# Side-chain replacements in a minibinder against NrdR

The target was the transcriptional repressor NrdR from *Burkholderia vietnamiensis*.

Target sequence: MRCPFCRHEDTQVVDSRVSEDGAAIRRRRRCSACDKRFTTYERVELNLPAVVKKDGSRTEFDRRKIVASMQLALRKRPVAADAIDAAVARIEYQLLATGEREVRSEKLGELVMNELRGLDTIAYVRFASVYRRFEDVSEFADVIEEFRRASPSKPPRKR

Starting binder sequence: GEEEKLDSSEFFPYRKDPEFKEFKKAFLKKAGGDWRKYSDDELLEVLADVGKENKHLSLEVFKQFFDYVPYLAALQ

Structure prediction before any mutation:
Amino acid sequence: MRCPFCRHEDTQVVDSRVSEDGAAIRRRRRCSACDKRFTTYERVELNLPAVVKKDGSRTEFDRRKIVASMQLALRKRPVAADAIDAAVARIEYQLLATGEREVRSEKLGELVMNELRGLDTIAYVRFASVYRRFEDVSEFADVIEEFRRASPSKPPRKR
Amino acid sequence: GEEEKLDSSEFFPYRKDPEFKEFKKAFLKKAGGDWRKYSDDELLEVLADVGKENKHLSLEVFKQFFDYVPYLAALQ
């Protein structure tokens, strides 16, 4: 790290301490050239990717848009707001774990559908009808059949 | 209640639509019993069959019907 006094590139850590809240590392550094000391702080940088739409346009990630879309799909369903917030936090974690600077809106929609699948099956189908831009009533049957095949812990009912 | 009557009328504007009535007729024929006591999975099975057998009907009307059936089941 460059010295702020003489701009020498070689500075050395002489002390490190975790802050009281655990969110930062305070480091004391000494410049090998001018012998002056200074303090740096290291924090986690959370860089959620920009959202890229089909037309190539880009928007900043906004969790409130995802929460609103999930709330709409979950209207009149017995799902608590805390469950929605937890689902969005899992989506954010998955995006951060990729380390990518961009995510396609189609991929983000898939992550939302995966969370809705665990929260409420009716909401999952509602969201799928919008997200996949259904053109035909029969596509509802396709999504429901797809859900049943991919959920081996919940076998199909005989009717 | 008065609120449920207003909500039902305003929330489901397609309820009087002939295709909505066709979906309802097909649903009641397929369900056969007191469908309001069906679980969500049972409702979805019947709704999937209704959609598959009536794919020529309007998608927008079916979306309204798809919201309507679980809503009525939840009112019990």
């Amino acid at each position: 790290m460059r010295c702020p006094f003489c701009r020498h590139e070689d500075t050395q850590v002489v002390d490190s301490r975790v802050s009281e809240d655990g969110a930062a590392i305070r480091r004391r550094r000494r410049c090998s050239a001018c012998d002056k000391r200074f303090t740096t702080y290291e924090r986690v940088e959370l860089n959620l990717p920009a959202v890229v739409k089909k037309d190539g346009s880009r928007t900043e990630f906004d969790r409130r848009k995802i929460v609103a879309s999930m709330q709409l799909a979950l209207r009149k369903r017995p799902v608590a707001a805390d469950a929605i917030d937890a689902a969005v936090a899992r989506i954010e974690y998955q995006l951060l774990a990729t380390g990518e600077r961009e995510v396609r809106s189609e991929k983000l929609g898939e992550l939302v559908m995966n969370e809705l699948r665990g929260l409420d099956t009716i909401a999952y189908v509602r969201f799928a009808s919008v997200y996949r831009r259904f053109e035909d009533v029969s596509e509802f049957a396709d999504v429901i059949e797809e859900f049943r095949r991919a959920s081996p812990s919940k076998p199909p009912r005989k009717r | 209640g008065e609120e449920e009557k207003l909500d039902s009328s305003e929330f489901f504007p397609y309820r009087k639509d002939p295709e909505f009535k066709e979906f309802k007729k097909a649903f009641l024929k397929k369900a056969g019993g007191d469908w309001r006591k069906y679980s969500d999975d049972e409702l979805l099975e019947v709704l999937a069959d209704v959609g598959k057998e009536n794919k020529h009907l309007s998608l927008e009307v079916f979306k309204q019907f798809f919201d309507y059936v679980p809503y009525l089941a939840a009112l019990q």

All structures were predicted, and every effect on binding was computed from them rather than measured.

## 1. Position 39

The first round replaced S with L at position 39, a binder loop site with no steady target contact. Predicted affinity decreased sharply, and the starting design remained the baseline. The variant could not be placed reliably on the target. Lost contacts do not explain this, but serine may have helped initiate the adjacent helix 2, a role leucine fills poorly.

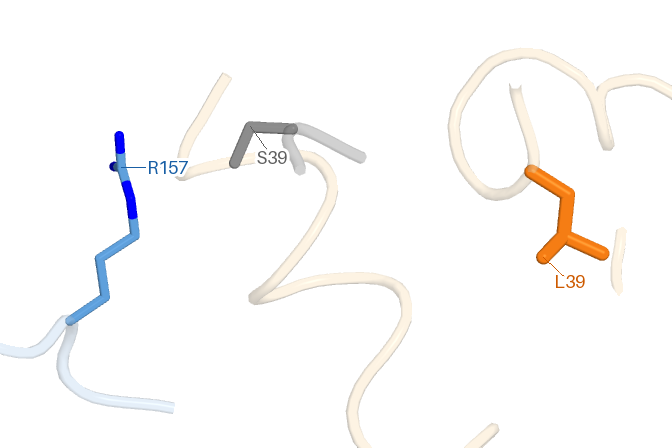
S to L at position 39, overlaid on the earlier pose near target R157, with the old side chain gray, the new one orange and the target residue blue. In every panel, a dashed line is a polar contact in that particular model; the discussion ignores those that don't recur across predictions.

## 2. Position 57

The next replacement was L to K at position 57, a loop residue that only grazed target V137. Predicted affinity increased, and the variant became the baseline. Lysine was equally peripheral, so contacts do not account for the gain. A charged side chain may have suited a largely exposed site better.

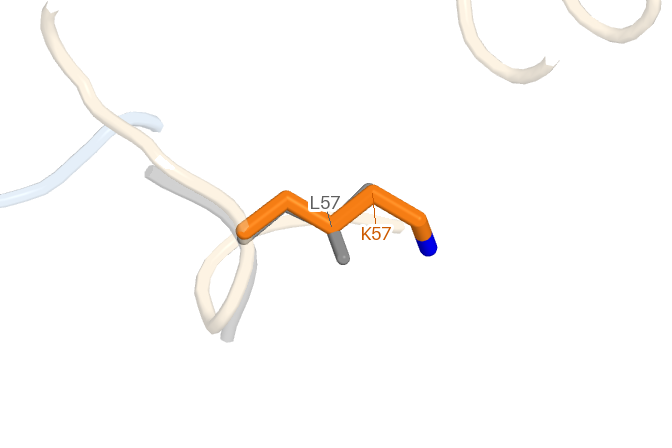
L to K at position 57, with no target residue close enough to be drawn.

## 3. Position 48

In helix 2, A to R at position 48 altered a residue resting against target A141 and I144. The result was an increase in predicted affinity, and R48 was carried forward. Arginine kept those contacts and reached target E145, forming a salt bridge, while binder E45 gained packing against target R148. The long side chain probably helped by combining nonpolar contact with charge pairing, despite approaching the positive charge of R148.

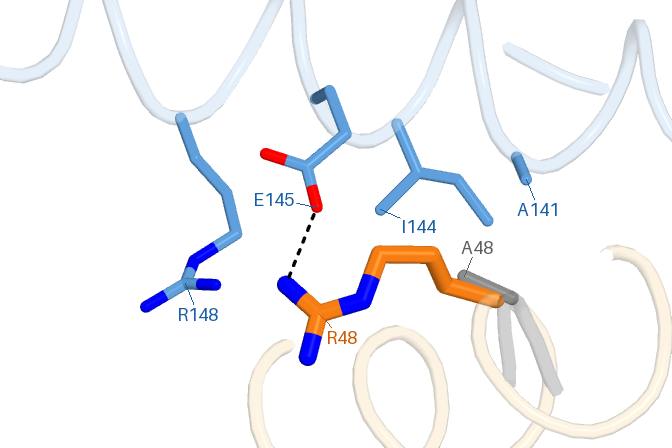
A to R at position 48, with target A141, I144, E145 and R148.

## 4. Position 62

This round tested F to A at position 62 in helix 3, where the ring lay against target V137 and F140. A large decrease in predicted affinity followed, and F62 was retained. No dependable binding arrangement emerged, suggesting that a methyl group could not cover this hydrophobic patch as the ring had.

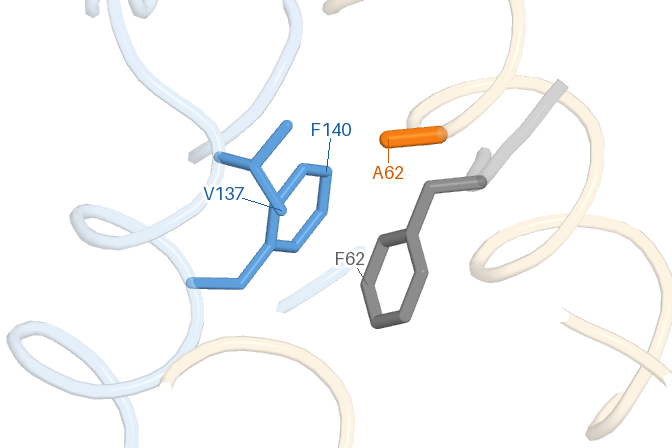
F to A at position 62, with target V137 and F140.

## 5. Positions 40 and 44

Two helix 2 replacements came together: D to E at position 40 and L to G at position 44. D40 had formed a salt bridge with target R77, touched I122 and sat near the like-charged D120, while L44 had contacted target T121, I122 and I144. Predicted affinity decreased steeply, and both were discarded. The modelled complex became uncertain. Glycine removes hydrophobic bulk and weakens helices, making it a plausible cause, but the effects were not separated.

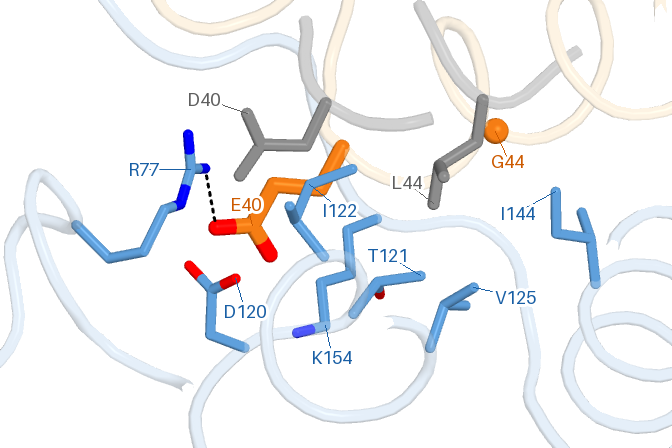
D to E at position 40 and L to G at position 44, with target residues including R77, T121, I122 and I144.

## 6. Positions 11 and 45

F to I at position 11 was paired with E to I at position 45. The loop residue F11 had brushed target K76, and E45 in helix 2 had formed a salt bridge with target R148. Predicted affinity was essentially unchanged, so the baseline stood. I11 stayed marginal, and I45 leaned on R148 without charge pairing. That salt bridge appeared dispensable, unless the replacements offset each other.

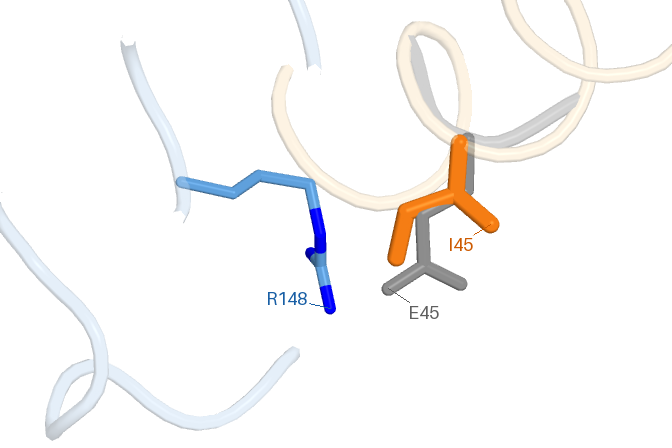
E to I at position 45, with target R148.

## 7. Position 52

K to V at position 52 changed a helix 2 residue that touched target A141 and formed a salt bridge with E145. Predicted affinity decreased greatly, and lysine stayed. The variant's placement was too uncertain to assign contacts. Valine cannot pair with E145, but the cause may instead have been its shape, since short, β-branched side chains have little reach and are less favorable in helices.

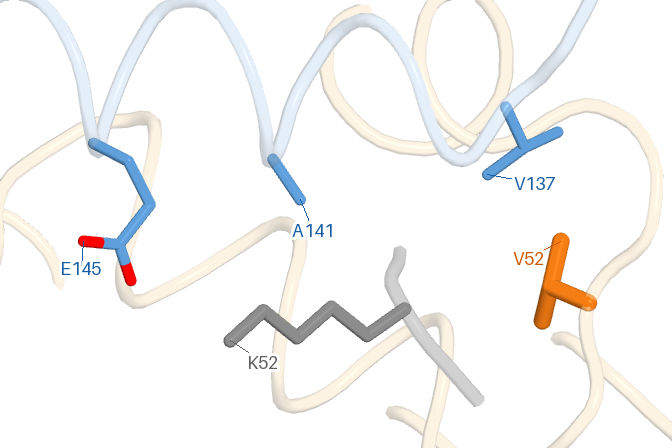
K to V at position 52, overlaid on the earlier pose, with target V137, A141 and E145.

## 8. Position 59

In helix 3, L to V at position 59 shortened a side chain lying against target F134, E135, V137 and F140. Predicted affinity held about level, and leucine was kept. Valine exchanged contact with F140 for contact with target D136, and binder K63 now touched target S129. A smaller hydrophobic group apparently sufficed beside this target loop.

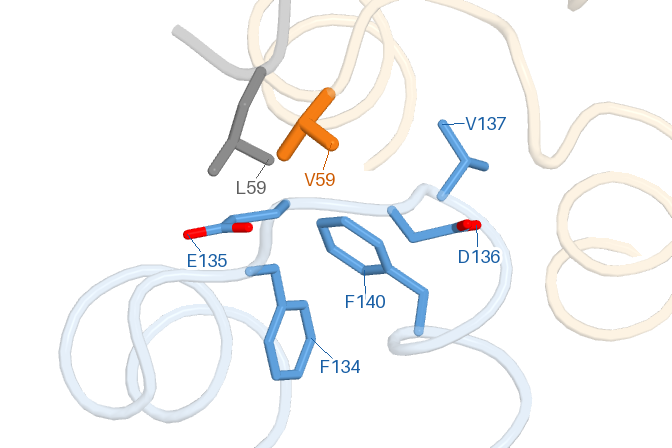
L to V at position 59, with target F134, E135, D136, V137 and F140.

## 9. Position 66

The replacement F to A at position 66 concerned a helix 3 ring set against target V125, R126 and F140. It produced a large decrease in predicted affinity and was dropped. The binder no longer had a well-defined placement, probably because alanine left a gap where the ring had spanned target helices.

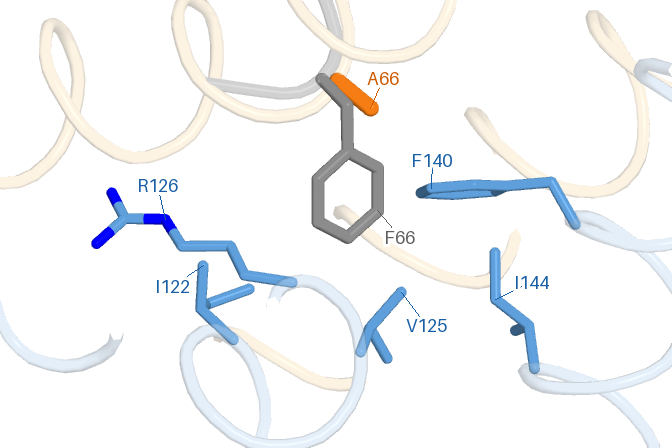
F to A at position 66, with target I122, V125, R126, F140 and I144.

## 10. Position 59

Next came L to G at position 59, where leucine contacted target F134, E135, V137 and F140. Predicted affinity decreased markedly, leaving the baseline in place. Backbone hydrogen bonds appeared from binder G59, K55 and K57 to target E135, S138 and V137, respectively, and binder F23 met V137. However, binder E45 and K52 lost their packing against target R148 and A141. The binder seemingly shifted, and the new bonds did not compensate for the missing hydrophobic side chain.

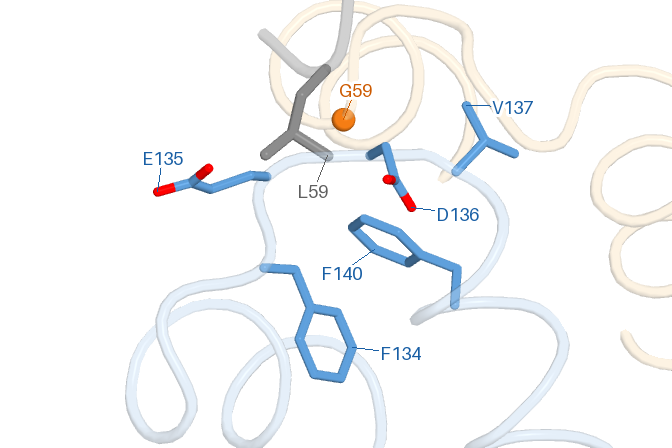
L to G at position 59, with target F134, E135, D136, V137 and F140.

## 11. Positions 51 and 57

This round combined G to A at position 51 with K to R at position 57. G51 in helix 2 had only skimmed target V137 and S138, and K57 had grazed V137. Predicted affinity increased, and both replacements entered the baseline. A51 settled against target V137 and A141, whereas R57 remained peripheral. The added methyl group may have filled a small space and steadied the helix, although neither replacement was tested alone.

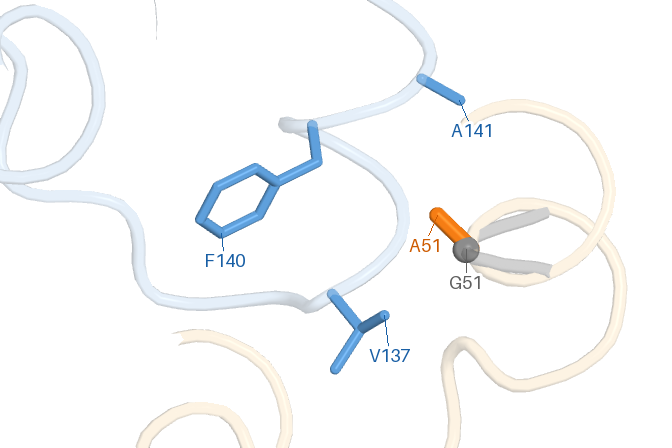
G to A at position 51, with target V137, F140 and A141.

## 12. Position 63

K to R at position 63 involved a helix 3 side chain resting on target F140. There was little change in predicted affinity, and the replacement was not adopted. Arginine kept that contact and hydrogen-bonded to target S129, including its backbone. These bonds may only have repaid the cost of displacing water and ordering a flexible side chain.

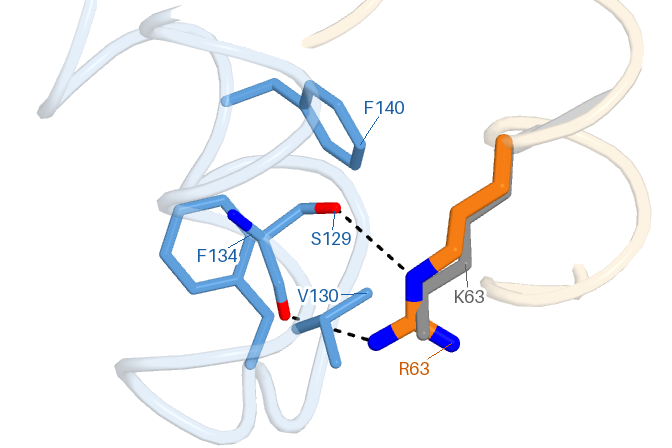
K to R at position 63, with target S129, V130, F134 and F140.

## 13. Position 66

With F to K at position 66, a flexible, charged chain replaced the ring contacting target V125, R126 and F140. The decrease in predicted affinity was large, and F66 stayed. No reliable complex was obtained. Lysine would have put positive charge among nonpolar groups and beside R126. Together with the alanine result, this suggested a need for hydrophobic bulk.

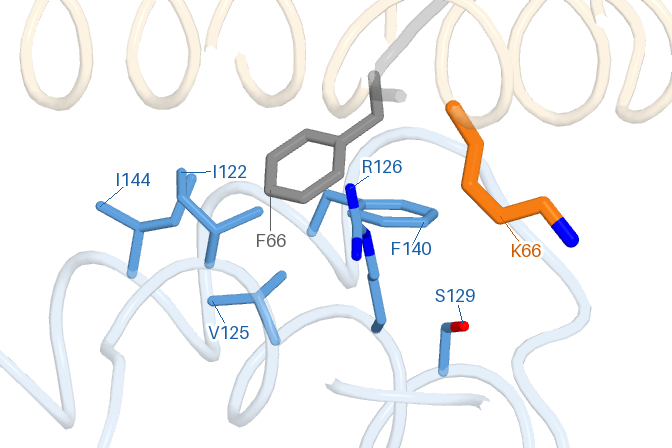
F to K at position 66, overlaid on the earlier pose, with target residues including V125, R126 and F140.

## 14. Position 52

The following round made K to R at position 52, where lysine touched target A141 and paired with E145. Predicted affinity remained similar, and the baseline was kept. Arginine reproduced both the packing and the salt bridge, so the two long, basic side chains appeared interchangeable here.

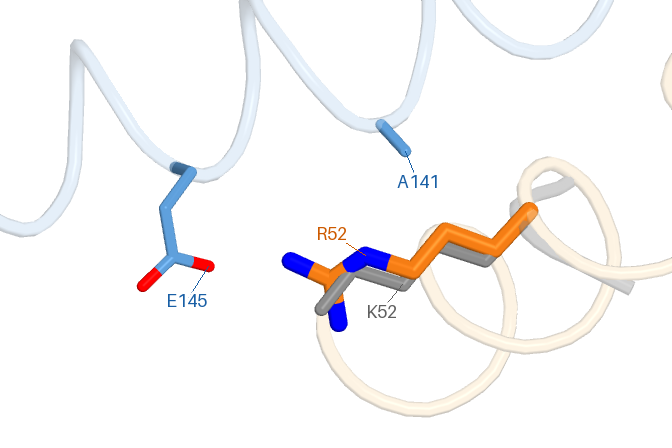
K to R at position 52, with target A141 and E145.

## 15. Position 51

A to I at position 51 enlarged the side chain facing target V137 and A141. Predicted affinity decreased sharply, so alanine was retained. The variant lacked a trustworthy docking arrangement. Binder and target helices approached closely here, and a space that accepted a methyl group was probably too tight for isoleucine.

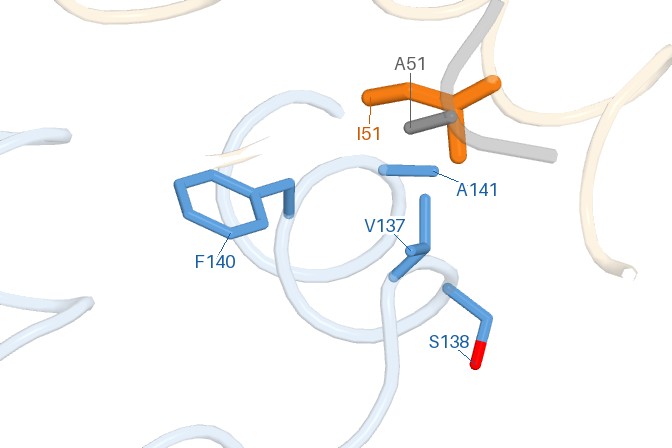
A to I at position 51, with target V137, S138, F140 and A141.

## 16. Position 11

F to L at position 11 altered a loop residue that had no persistent target contact in this baseline. The replacement left predicted affinity about the same and was set aside. Leucine only brushed target K76, consistent with a position contributing little to the interface.

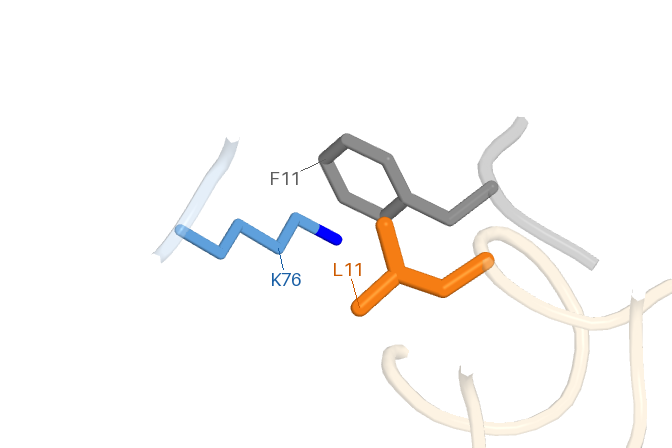
F to L at position 11, with target K76.

## 17. Position 52

K to M at position 52 placed a neutral side chain where lysine met target A141 and E145. Predicted affinity was about unchanged, and K52 remained. Methionine preserved the A141 contact without the salt bridge. Since lysine, arginine and methionine were tolerated and valine was not, a long, helix-compatible side chain seemed to matter more than charge.

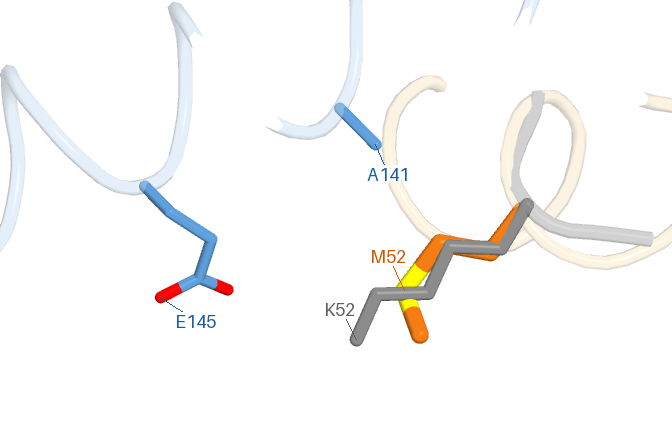
K to M at position 52, with target A141 and E145.

## 18. Positions 39 and 62

S to T at position 39 accompanied F to N at position 62. S39 had no lasting target contact, while F62 covered target V137 and F140. Predicted affinity decreased greatly, and neither was kept. The binder's position could not be resolved with confidence. Polar asparagine probably suited the hydrophobic patch poorly, but both sites had been sensitive individually, so threonine may have contributed.

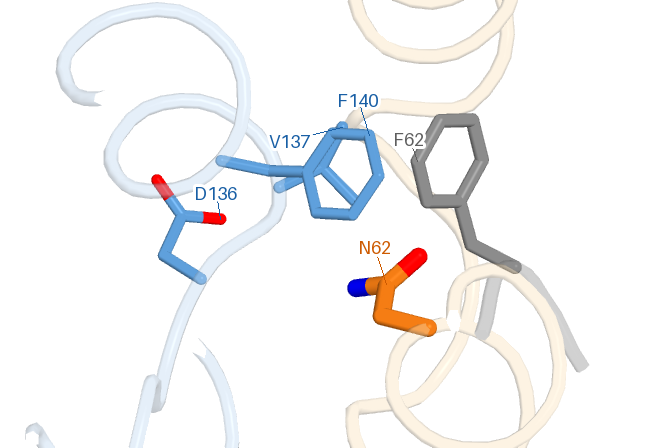
F to N at position 62, with target D136, V137 and F140.

## 19. Position 59

L to I at position 59 moved the branch point of a side chain then touching target F134, E135, D136 and F140. Predicted affinity stayed comparable, and leucine was retained. Isoleucine kept these contacts and added target V137. The site apparently needed a hydrophobic side chain but tolerated differences in shape.

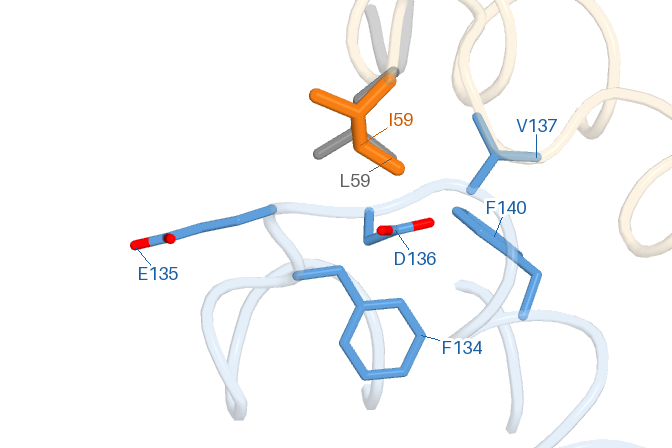
L to I at position 59, with target F134, E135, D136, V137 and F140.

## The final design and what the predictions favored

The best design was the baseline set in round 11. It differed from the start by A to R at position 48, G to A at position 51 and L to R at position 57, the last by way of lysine. Its predicted affinity was far higher, and its interface was modelled with confidence.

Final binder sequence: GEEEKLDSSEFFPYRKDPEFKEFKKAFLKKAGGDWRKYSDDELLEVLRDVAKENKHRSLEVFKQFFDYVPYLAALQ

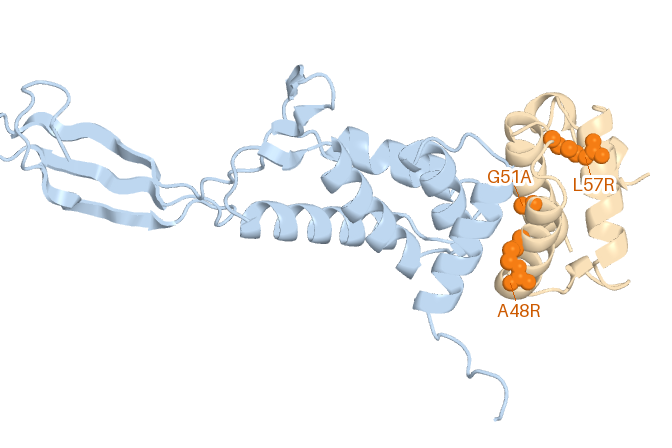
The final complex, with the target pale blue, the binder pale orange and side chains differing from the start as orange spheres.

The predictions favored a hydrophobic center on binder helix 3: large nonpolar rings at positions 62 and 66 against target V125, V137 and F140, and leucine, isoleucine or valine at 59 beside target F134. On helix 2, they favored a small residue such as alanine at 51, a long side chain at 52, and arginine at 48 reaching target E145. Binder L44 and D40, facing target I122, appeared worth preserving, although they were only tested together. The salt bridges from binder D67 to target R75 and R126 were present in the final model but never probed.

At the edge, a basic residue was preferred to leucine at binder position 57, while the replacements at 11, 45 and 63 made little difference. The predictions argued against small or polar residues at 62 and 66, glycine at 59, bulk at 51, valine at 52, and leucine in place of S39, even though that serine made no steady contact with the target.